Nanobody swaps against a DUF4253 domain-containing protein

The target was a DUF4253 domain-containing protein from Cyanophyceae.

Target sequence: MTPLRNSAILKASSGSSPNRDRPMPTAHTPAKFAPLYEQQTEAPNFDLETDDIVAKLQAWDEQYGVEIQDVENDALTVMFQTLPEELESLAADIYEFCPDVIDQHFGCFDSIVEDLAPADMSPELAELIAGVDFTNEEFGMTLLIKSLQINKGVGLWWD

Starting nanobody, numbered sequentially along the chain: EVQLVESGGGLVQAGDSLRLSCTASGRTSIIFLMAWFRQAPGKEREFVSVIRRRGHFTDYADSVRGRFSISADSAKNTVYLQMNSLKPEDTAVYYCAVAAYFNYDSGNYERTIDHWGQGTQVTVSS

Here is the predicted structure of the unmutated complex.
Amino acid sequence: MTPLRNSAILKASSGSSPNRDRPMPTAHTPAKFAPLYEQQTEAPNFDLETDDIVAKLQAWDEQYGVEIQDVENDALTVMFQTLPEELESLAADIYEFCPDVIDQHFGCFDSIVEDLAPADMSPELAELIAGVDFTNEEFGMTLLIKSLQINKGVGLWWD
Amino acid sequence: EVQLVESGGGLVQAGDSLRLSCTASGRTSIIFLMAWFRQAPGKEREFVSVIRRRGHFTDYADSVRGRFSISADSAKNTVYLQMNSLKPEDTAVYYCAVAAYFNYDSGNYERTIDHWGQGTQVTVSS
């Protein structure tokens, strides 16, 4: 059971008032997603407005139970209360929603493994990469799946 | 290989400000987090601040929140630590640190660090 973090709710208490050109919470939006409207979290280069991001999170919340934290205007962290037995569909959904999780992160890990001796790797990195075949072109998806298993969560951002 | 070079340490008076820099070189495109840690004499190394290279995420230890500010210049692969209102208890060797991966569940930044700088001494006299 992941507790709701008070800091995520309180972080954006100041700033500009909502305006008529920006999405605002409706009566049907759970209060836990209010920080996304307060921060105006969006990804216009990916055709995602705040409402689109909230709709995706609501769908995940219905399936898995989600809590959010570290909400910024272009980023957030999502924690899942439960995970499906088969993670491949969730990982593919995450990648479609936020490509840079792989394209600018997990998909680049073959370079870091070439650079670091095993004795220099952090325990967290060593656990993540254990048994991964970096010659497989899908190694980035493999790492995302492993990270979901370890963290029960994922950091999302859109540059 | 990643190399980290810290600079900006020195001796200052309580209440002064100091700005630390850390420049990463080598295979820097895979660095996800850049962080500052510190170690005072006779104490364990402790987290100070972190910045994520992607998105707008920063975090601070409670002991420095409101006084220290972390920032980055991604074009130069450089992270800065602006330290204001310095106190004698801020006296420590300050280490730059980097990670390719962050475990969002643990909240323990030190466990994710892959590479450490050599450190720069900050001494705050009363």

All structures and effects on binding described here came from computational prediction, and none was measured.

Trial 1. The starting nanobody, the first reference, received I30->S in CDR1 and Y104->I in CDR3. I30 had rested against target I112, while Y104 had covered target T77, V154 and G155 and made a backbone hydrogen bond to N151. The variant ranked lower and was dropped. It could not be placed reliably on the target. Both swaps removed nonpolar surface, a plausible cause, but their effects could not be separated.

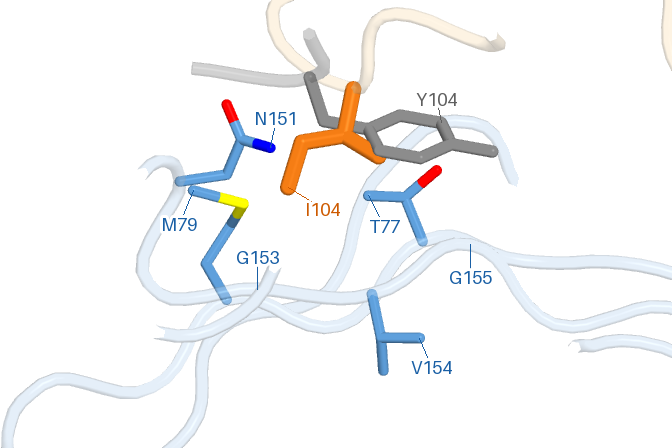
Y104->I near target T77, M79, N151 and V154, with the old side chain gray, the new one orange and target residues blue. Dashes in these pictures mark polar contacts in a single prediction; the text follows the consensus of the predictions, so the two can differ.

Trial 2. Y101->T and R111->M were made together in CDR3. Y101 had sat among target F106, F109, E124, L125 and L128, hydrogen bonding to S147 and N151, and R111 had formed a salt bridge with target E124. The pair was predicted to impair binding severely. No dependable pose emerged. Threonine was probably too short for the pocket, and methionine had no charge to offer, though either loss could have dominated.

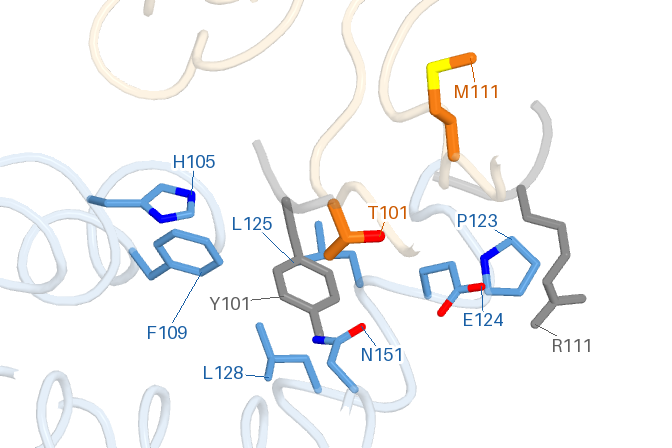
Y101->T and R111->M near target F109, E124, L125 and N151, with the variant laid onto the earlier design's pose.

Trial 3. The swap was A100->Y in CDR3, where alanine had touched target I112 and made a backbone hydrogen bond to H105. This design ranked far higher and became the reference. Tyrosine kept both contacts and also reached target L116, which binder D114 no longer touched. Binder R52 gained a salt bridge with target D70 and a hydrogen bond to T77, and binder R111 gained a backbone-to-backbone bond with target E124. The ring likely fitted a nonpolar patch that alanine had left partly uncovered.

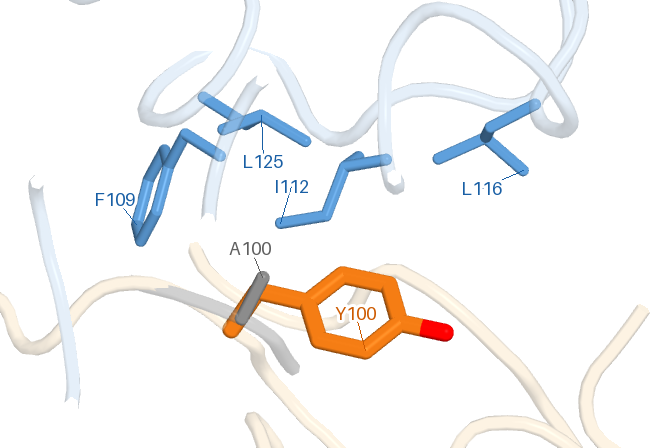
A100->Y beside target F109, I112, L116 and L125.

Trial 4. Y100->A was combined with S106->T in CDR3. Y100 had lain on target I112 and L116 with its backbone bonded to H105, whereas S106 had no steady partner. The combination was computed to be strongly unfavorable. Alanine retained only the I112 contact, threonine grazed target D70, and binder R111, T112 and D114 lost contacts with target E124 and L125. Since this undid the swap isolated in trial 3, the missing ring was the likely cause.

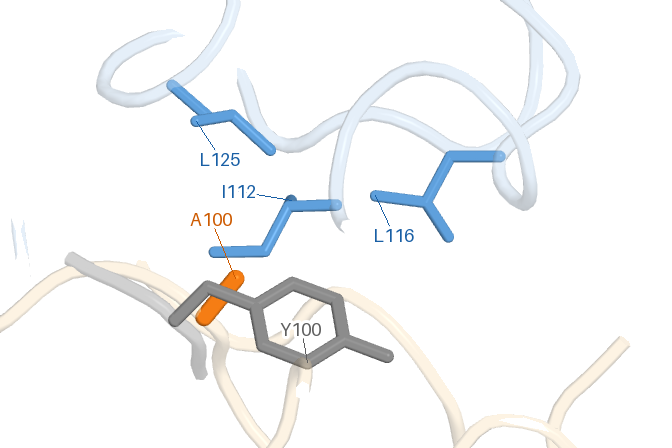
Y100->A beside target I112, L116 and L125.

Trial 5. G55->K in CDR2 accompanied R111->F in CDR3. G55 had only brushed target D74 and A75, while R111 had held target E124 through a salt bridge and a backbone bond. The variant was predicted to bind much more weakly. The pose shifted, with phenylalanine meeting target A8 and L10 and lysine finding no stable partner. Losing the charge pair may have released CDR3 from its site, but neither swap was tested alone.

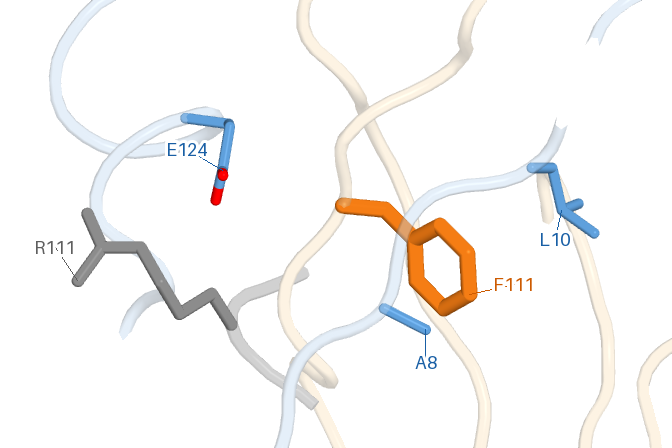
R111->F with target A8, L10 and E124, the old binder laid onto the new pose.

Trial 6. F32->D replaced a CDR1 ring that had leaned on target H105 and W157. The design ranked about level with the reference, which was kept. Aspartate still touched H105 but not W157. Binder R27 gained a salt bridge with target E114, while binder R52 lost its links to target D70 and T77. The ring appeared dispensable, or its loss was offset elsewhere.

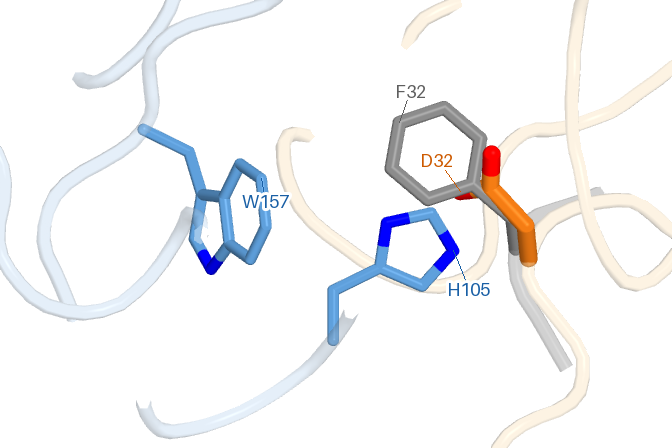
F32->D next to target H105 and W157.

Trial 7. I113->R and D114->H changed neighbors in CDR3. I113 had made only glancing contact with target S122, whereas D114 had hydrogen bonded to that serine's side chain and backbone and touched target L125. The variant ranked far lower. Its pose was too uncertain for contacts to be read. Two bulkier side chains and a more positive charge may have disturbed the loop, with the share of each swap unknown.

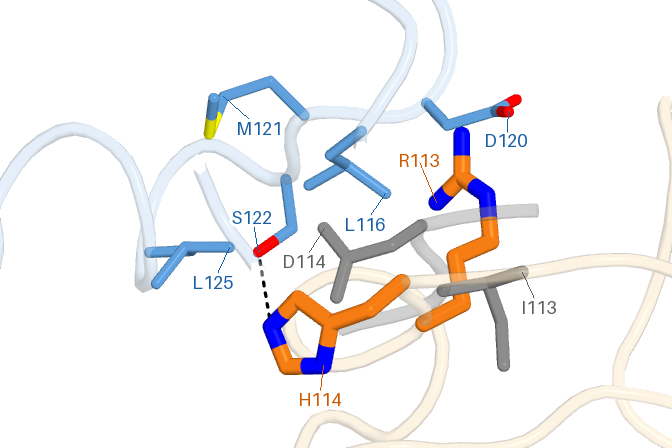
I113->R and D114->H near target L116, D120, S122 and L125.

Trial 8. Y101->E replaced the binder tyrosine enclosed by target F106, F109, E124, L125 and L128 and bonded to S147 and N151. The swap was predicted to impair binding greatly. No reliable complex was obtained. Glutamate would have brought a negative charge into a largely nonpolar pocket beside target E124, probably adding to the cost of losing the ring.

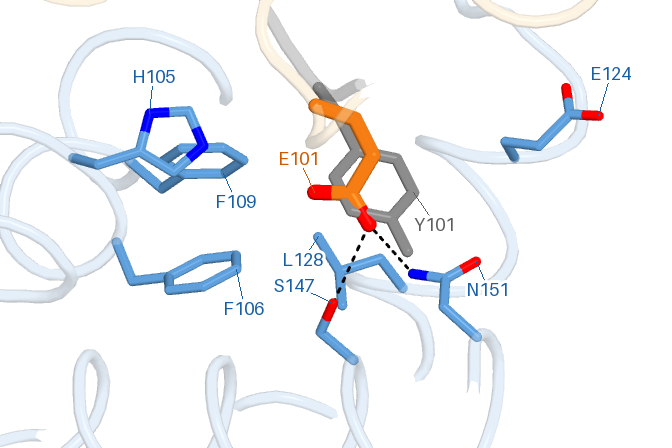
Y101->E among target F106, F109, E124, L128, S147 and N151.

Trial 9. D114->T altered the CDR3 aspartate that had bonded to target S122 and touched L125. The swap was computed to be roughly neutral and was not carried forward. Threonine merely skimmed target D120. Binder R54, G55 and H56 gained hydrogen bonds to target Q104, D159 and D74, respectively, while binder R52 and Y100 lost polar contacts. The aspartate's bonds thus seemed replaceable, and their loss alone was unlikely to explain trial 7.

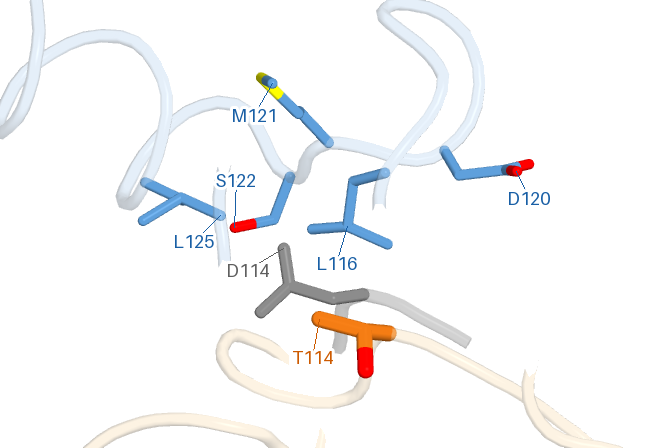
D114->T near target L116, D120, S122 and L125.

Trial 10. The swap was Y104->R in CDR3. In the reference, this tyrosine had spread over target T77, M79, N151, V154 and G155 and hydrogen bonded to the G155 backbone. Much weaker binding was predicted. Arginine made no lasting contact, and binder N103, R111 and T112 lost hydrogen bonds to target E124 and S122. This uncharged surface, formed mostly by strands, likely suited a flat ring better than a flexible cation.

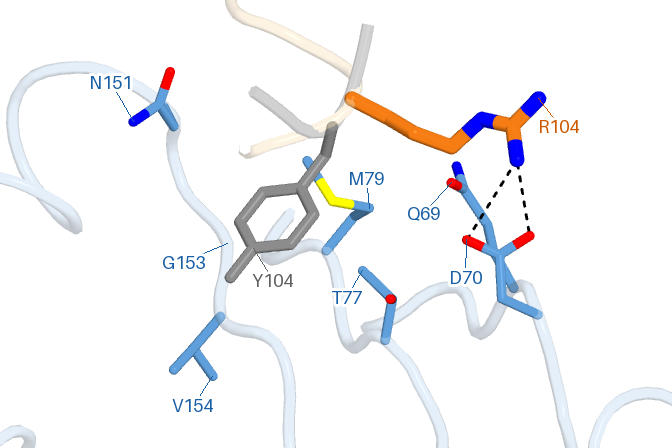
Y104->R near target D70, T77, M79, N151 and V154.

Trial 11. R54->S shortened a CDR2 side chain that had lain against target W157. The design ranked lower. Serine had no steady partner, the pose moved, and binder R111 lost its backbone bond to target E124. Arginine can lay its long, positively charged side chain along a tryptophan ring, and that particular interaction may have helped orient the nanobody.

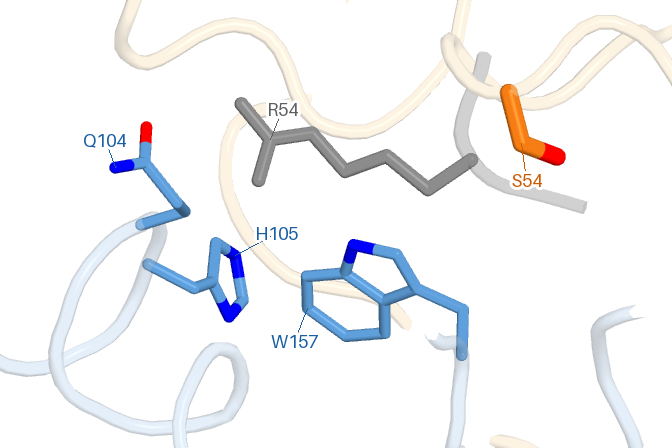
R54->S beside target Q104, H105 and W157.

Trial 12. R54->T replaced the same binder arginine next to target W157. This swap was computed to be unfavorable. Threonine did touch W157, yet the pose again shifted and the R111 backbone bond was lost. New links from binder E1 to target D115 and from binder R27 to target E114 did not compensate. Simply touching the tryptophan seemed insufficient, which pointed to arginine's reach or charge.

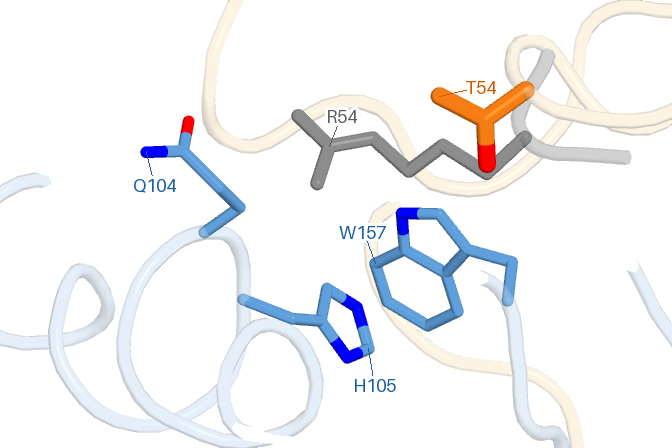
R54->T beside target Q104, H105 and W157.

Trial 13. D105->A changed a CDR3 aspartate that had no steady target contact in the reference. The variant was predicted to bind more tightly and became the new reference. Alanine settled against target N151, binder S106 gained a hydrogen bond to target E124, and binder D114 regained target L116. Binder Y100 lost its bond to target H105, and Y101 its packing against target S147. Removing an unpaired charge probably let this part of the loop approach an acidic target at less cost.

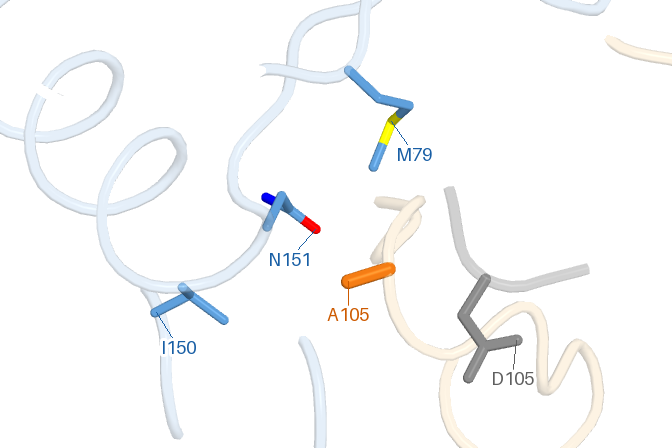
D105->A near target M79, I150 and N151, with the old binder laid onto the new pose.

Trial 14. Y100->W enlarged the CDR3 ring that had rested on target I112 and L116. The design ranked far lower. Tryptophan touched the same residues, so the local contacts did not explain the drop. Farther away, binder R52 lost its salt bridge with target D70, and binder S106 and R111 lost hydrogen bonds to target E124. The larger ring may have kept the rest of the interface from seating closely.

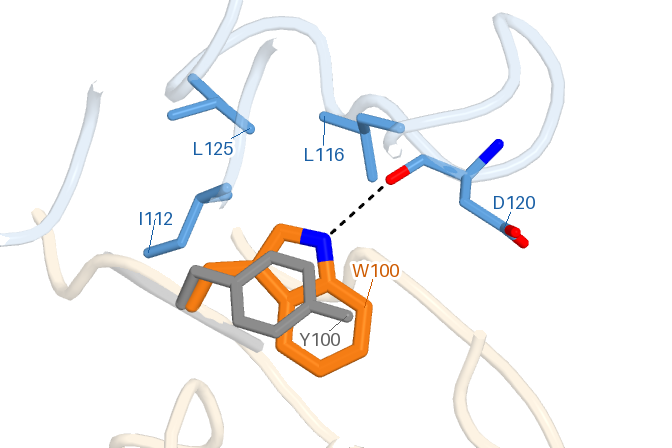
Y100->W beside target I112, L116, D120 and L125.

Trial 15. Y101->A was made where the binder tyrosine had contacted target F106, F109, E124, L125 and L128 and bonded to N151. It was computed to be highly unfavorable. Alanine reached only L125, and hydrogen bonds from binder S106 and R111 to target E124 disappeared. Because no charge was introduced, the result suggested that emptying the pocket was costly in itself.

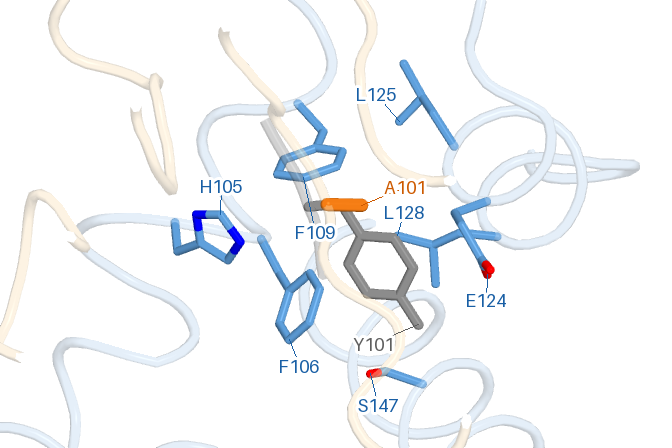
Y101->A among target F106, F109, E124, L125 and L128.

Trial 16. F57->A in CDR2 was paired with S106->T in CDR3. F57 had pressed against target D70, and S106 had hydrogen bonded to target E124. The pair was predicted to improve binding, and both swaps entered the reference. Alanine stayed against D70 and added a backbone bond to target E72, while threonine preserved the E124 bond. Binder I30 reached target C108 and Y100 recovered its bond to target H105, although Y104 slipped off target G155. A smaller residue may have let the CDR2 backbone approach this acidic edge, but neither swap could be credited alone.

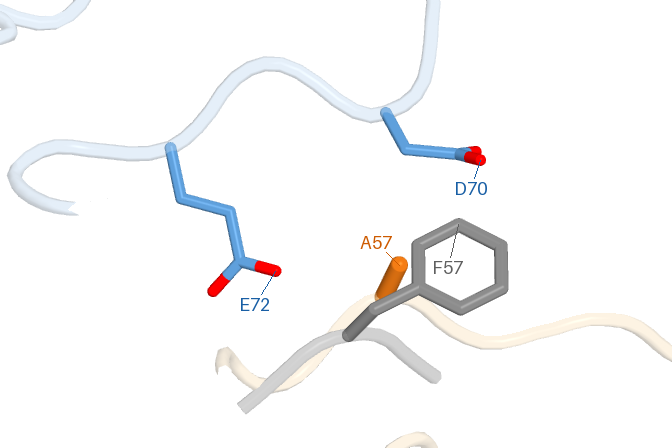
F57->A next to target D70 and E72.

Trial 17. G55->L added a side chain at a CDR2 position that had scarcely met target E72 and A75. Predicted binding was essentially unchanged, and the reference stood. Leucine lay against target G155, L156 and W157, and binder F32, H56 and Y101 also gained contacts. However, binder A57, Y104 and T106 lost hydrogen bonds to target E72, N151 and E124, respectively. The gains and losses apparently cancelled.

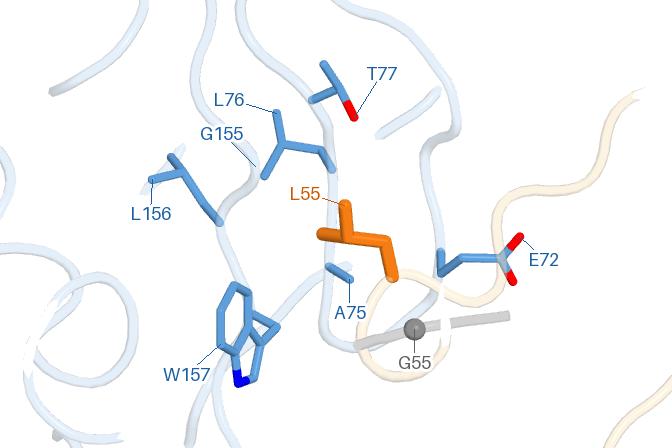
G55->L near target E72, A75, G155, L156 and W157.

Trial 18. F102->M and I113->D were made in CDR3, where the old residues had only lightly touched target N151 and S122, respectively. The variant was predicted to bind far more weakly. It gave no trustworthy pose, and such marginal contacts did not account for so large an effect. One or both residues may have supported the shape of the loop.

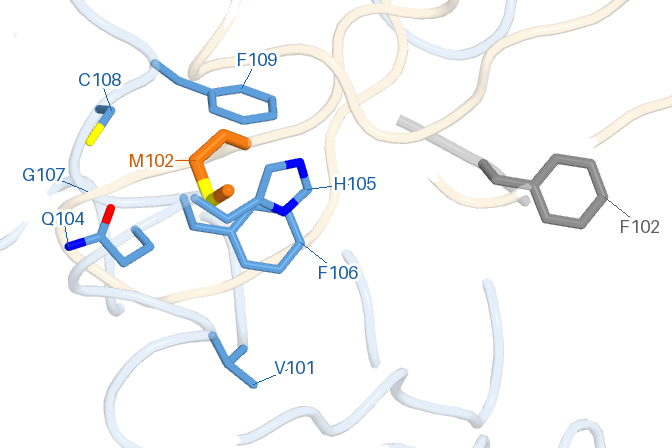
F102->M near target Q104, H105, F106 and F109, with the variant laid onto the earlier design's pose.

The best design was the reference set in trial 16, which carried F57->A, A100->Y, D105->A and S106->T. It ranked far higher than the starting nanobody, and its interface was predicted with confidence.

Final sequence: EVQLVESGGGLVQAGDSLRLSCTASGRTSIIFLMAWFRQAPGKEREFVSVIRRRGHATDYADSVRGRFSISADSAKNTVYLQMNSLKPEDTAVYYCAVAYYFNYATGNYERTIDHWGQGTQVTVSS

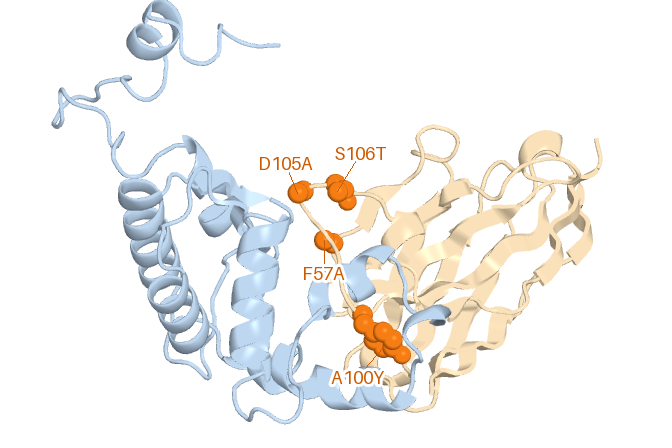
The whole final complex, with the target pale blue, the binder pale orange and side chains that differ from the start as orange spheres.

The predictions favored an interface carried by CDR3 tyrosines. Binder Y101 filled the pocket lined by target F106, F109, L125 and L128 and bonded to N151, while binder Y104 covered target T77, M79 and V154. Binder position 100, over target I112, favored tyrosine far above either alanine or tryptophan. Around these rings, the favored design held target E124 with binder N103, T106 and R111, paired binder R52 with target D70, and laid binder R54 against target W157. Alanine was preferred to aspartate at binder position 105, and A57 was favorable together with T106.

The predictions argued against small or charged residues at binder position 101, arginine at 104, and short polar residues at 54. Every variant that replaced binder R111 or put a charge at 113 also ranked far lower, although each carried another swap. Binder positions 32, 55 and 114 tolerated aspartate, leucine and threonine, respectively, without benefit. Overall, the computed preference was for well-fitted rings on the target's nonpolar patches, with positive or neutral partners along its acidic rim.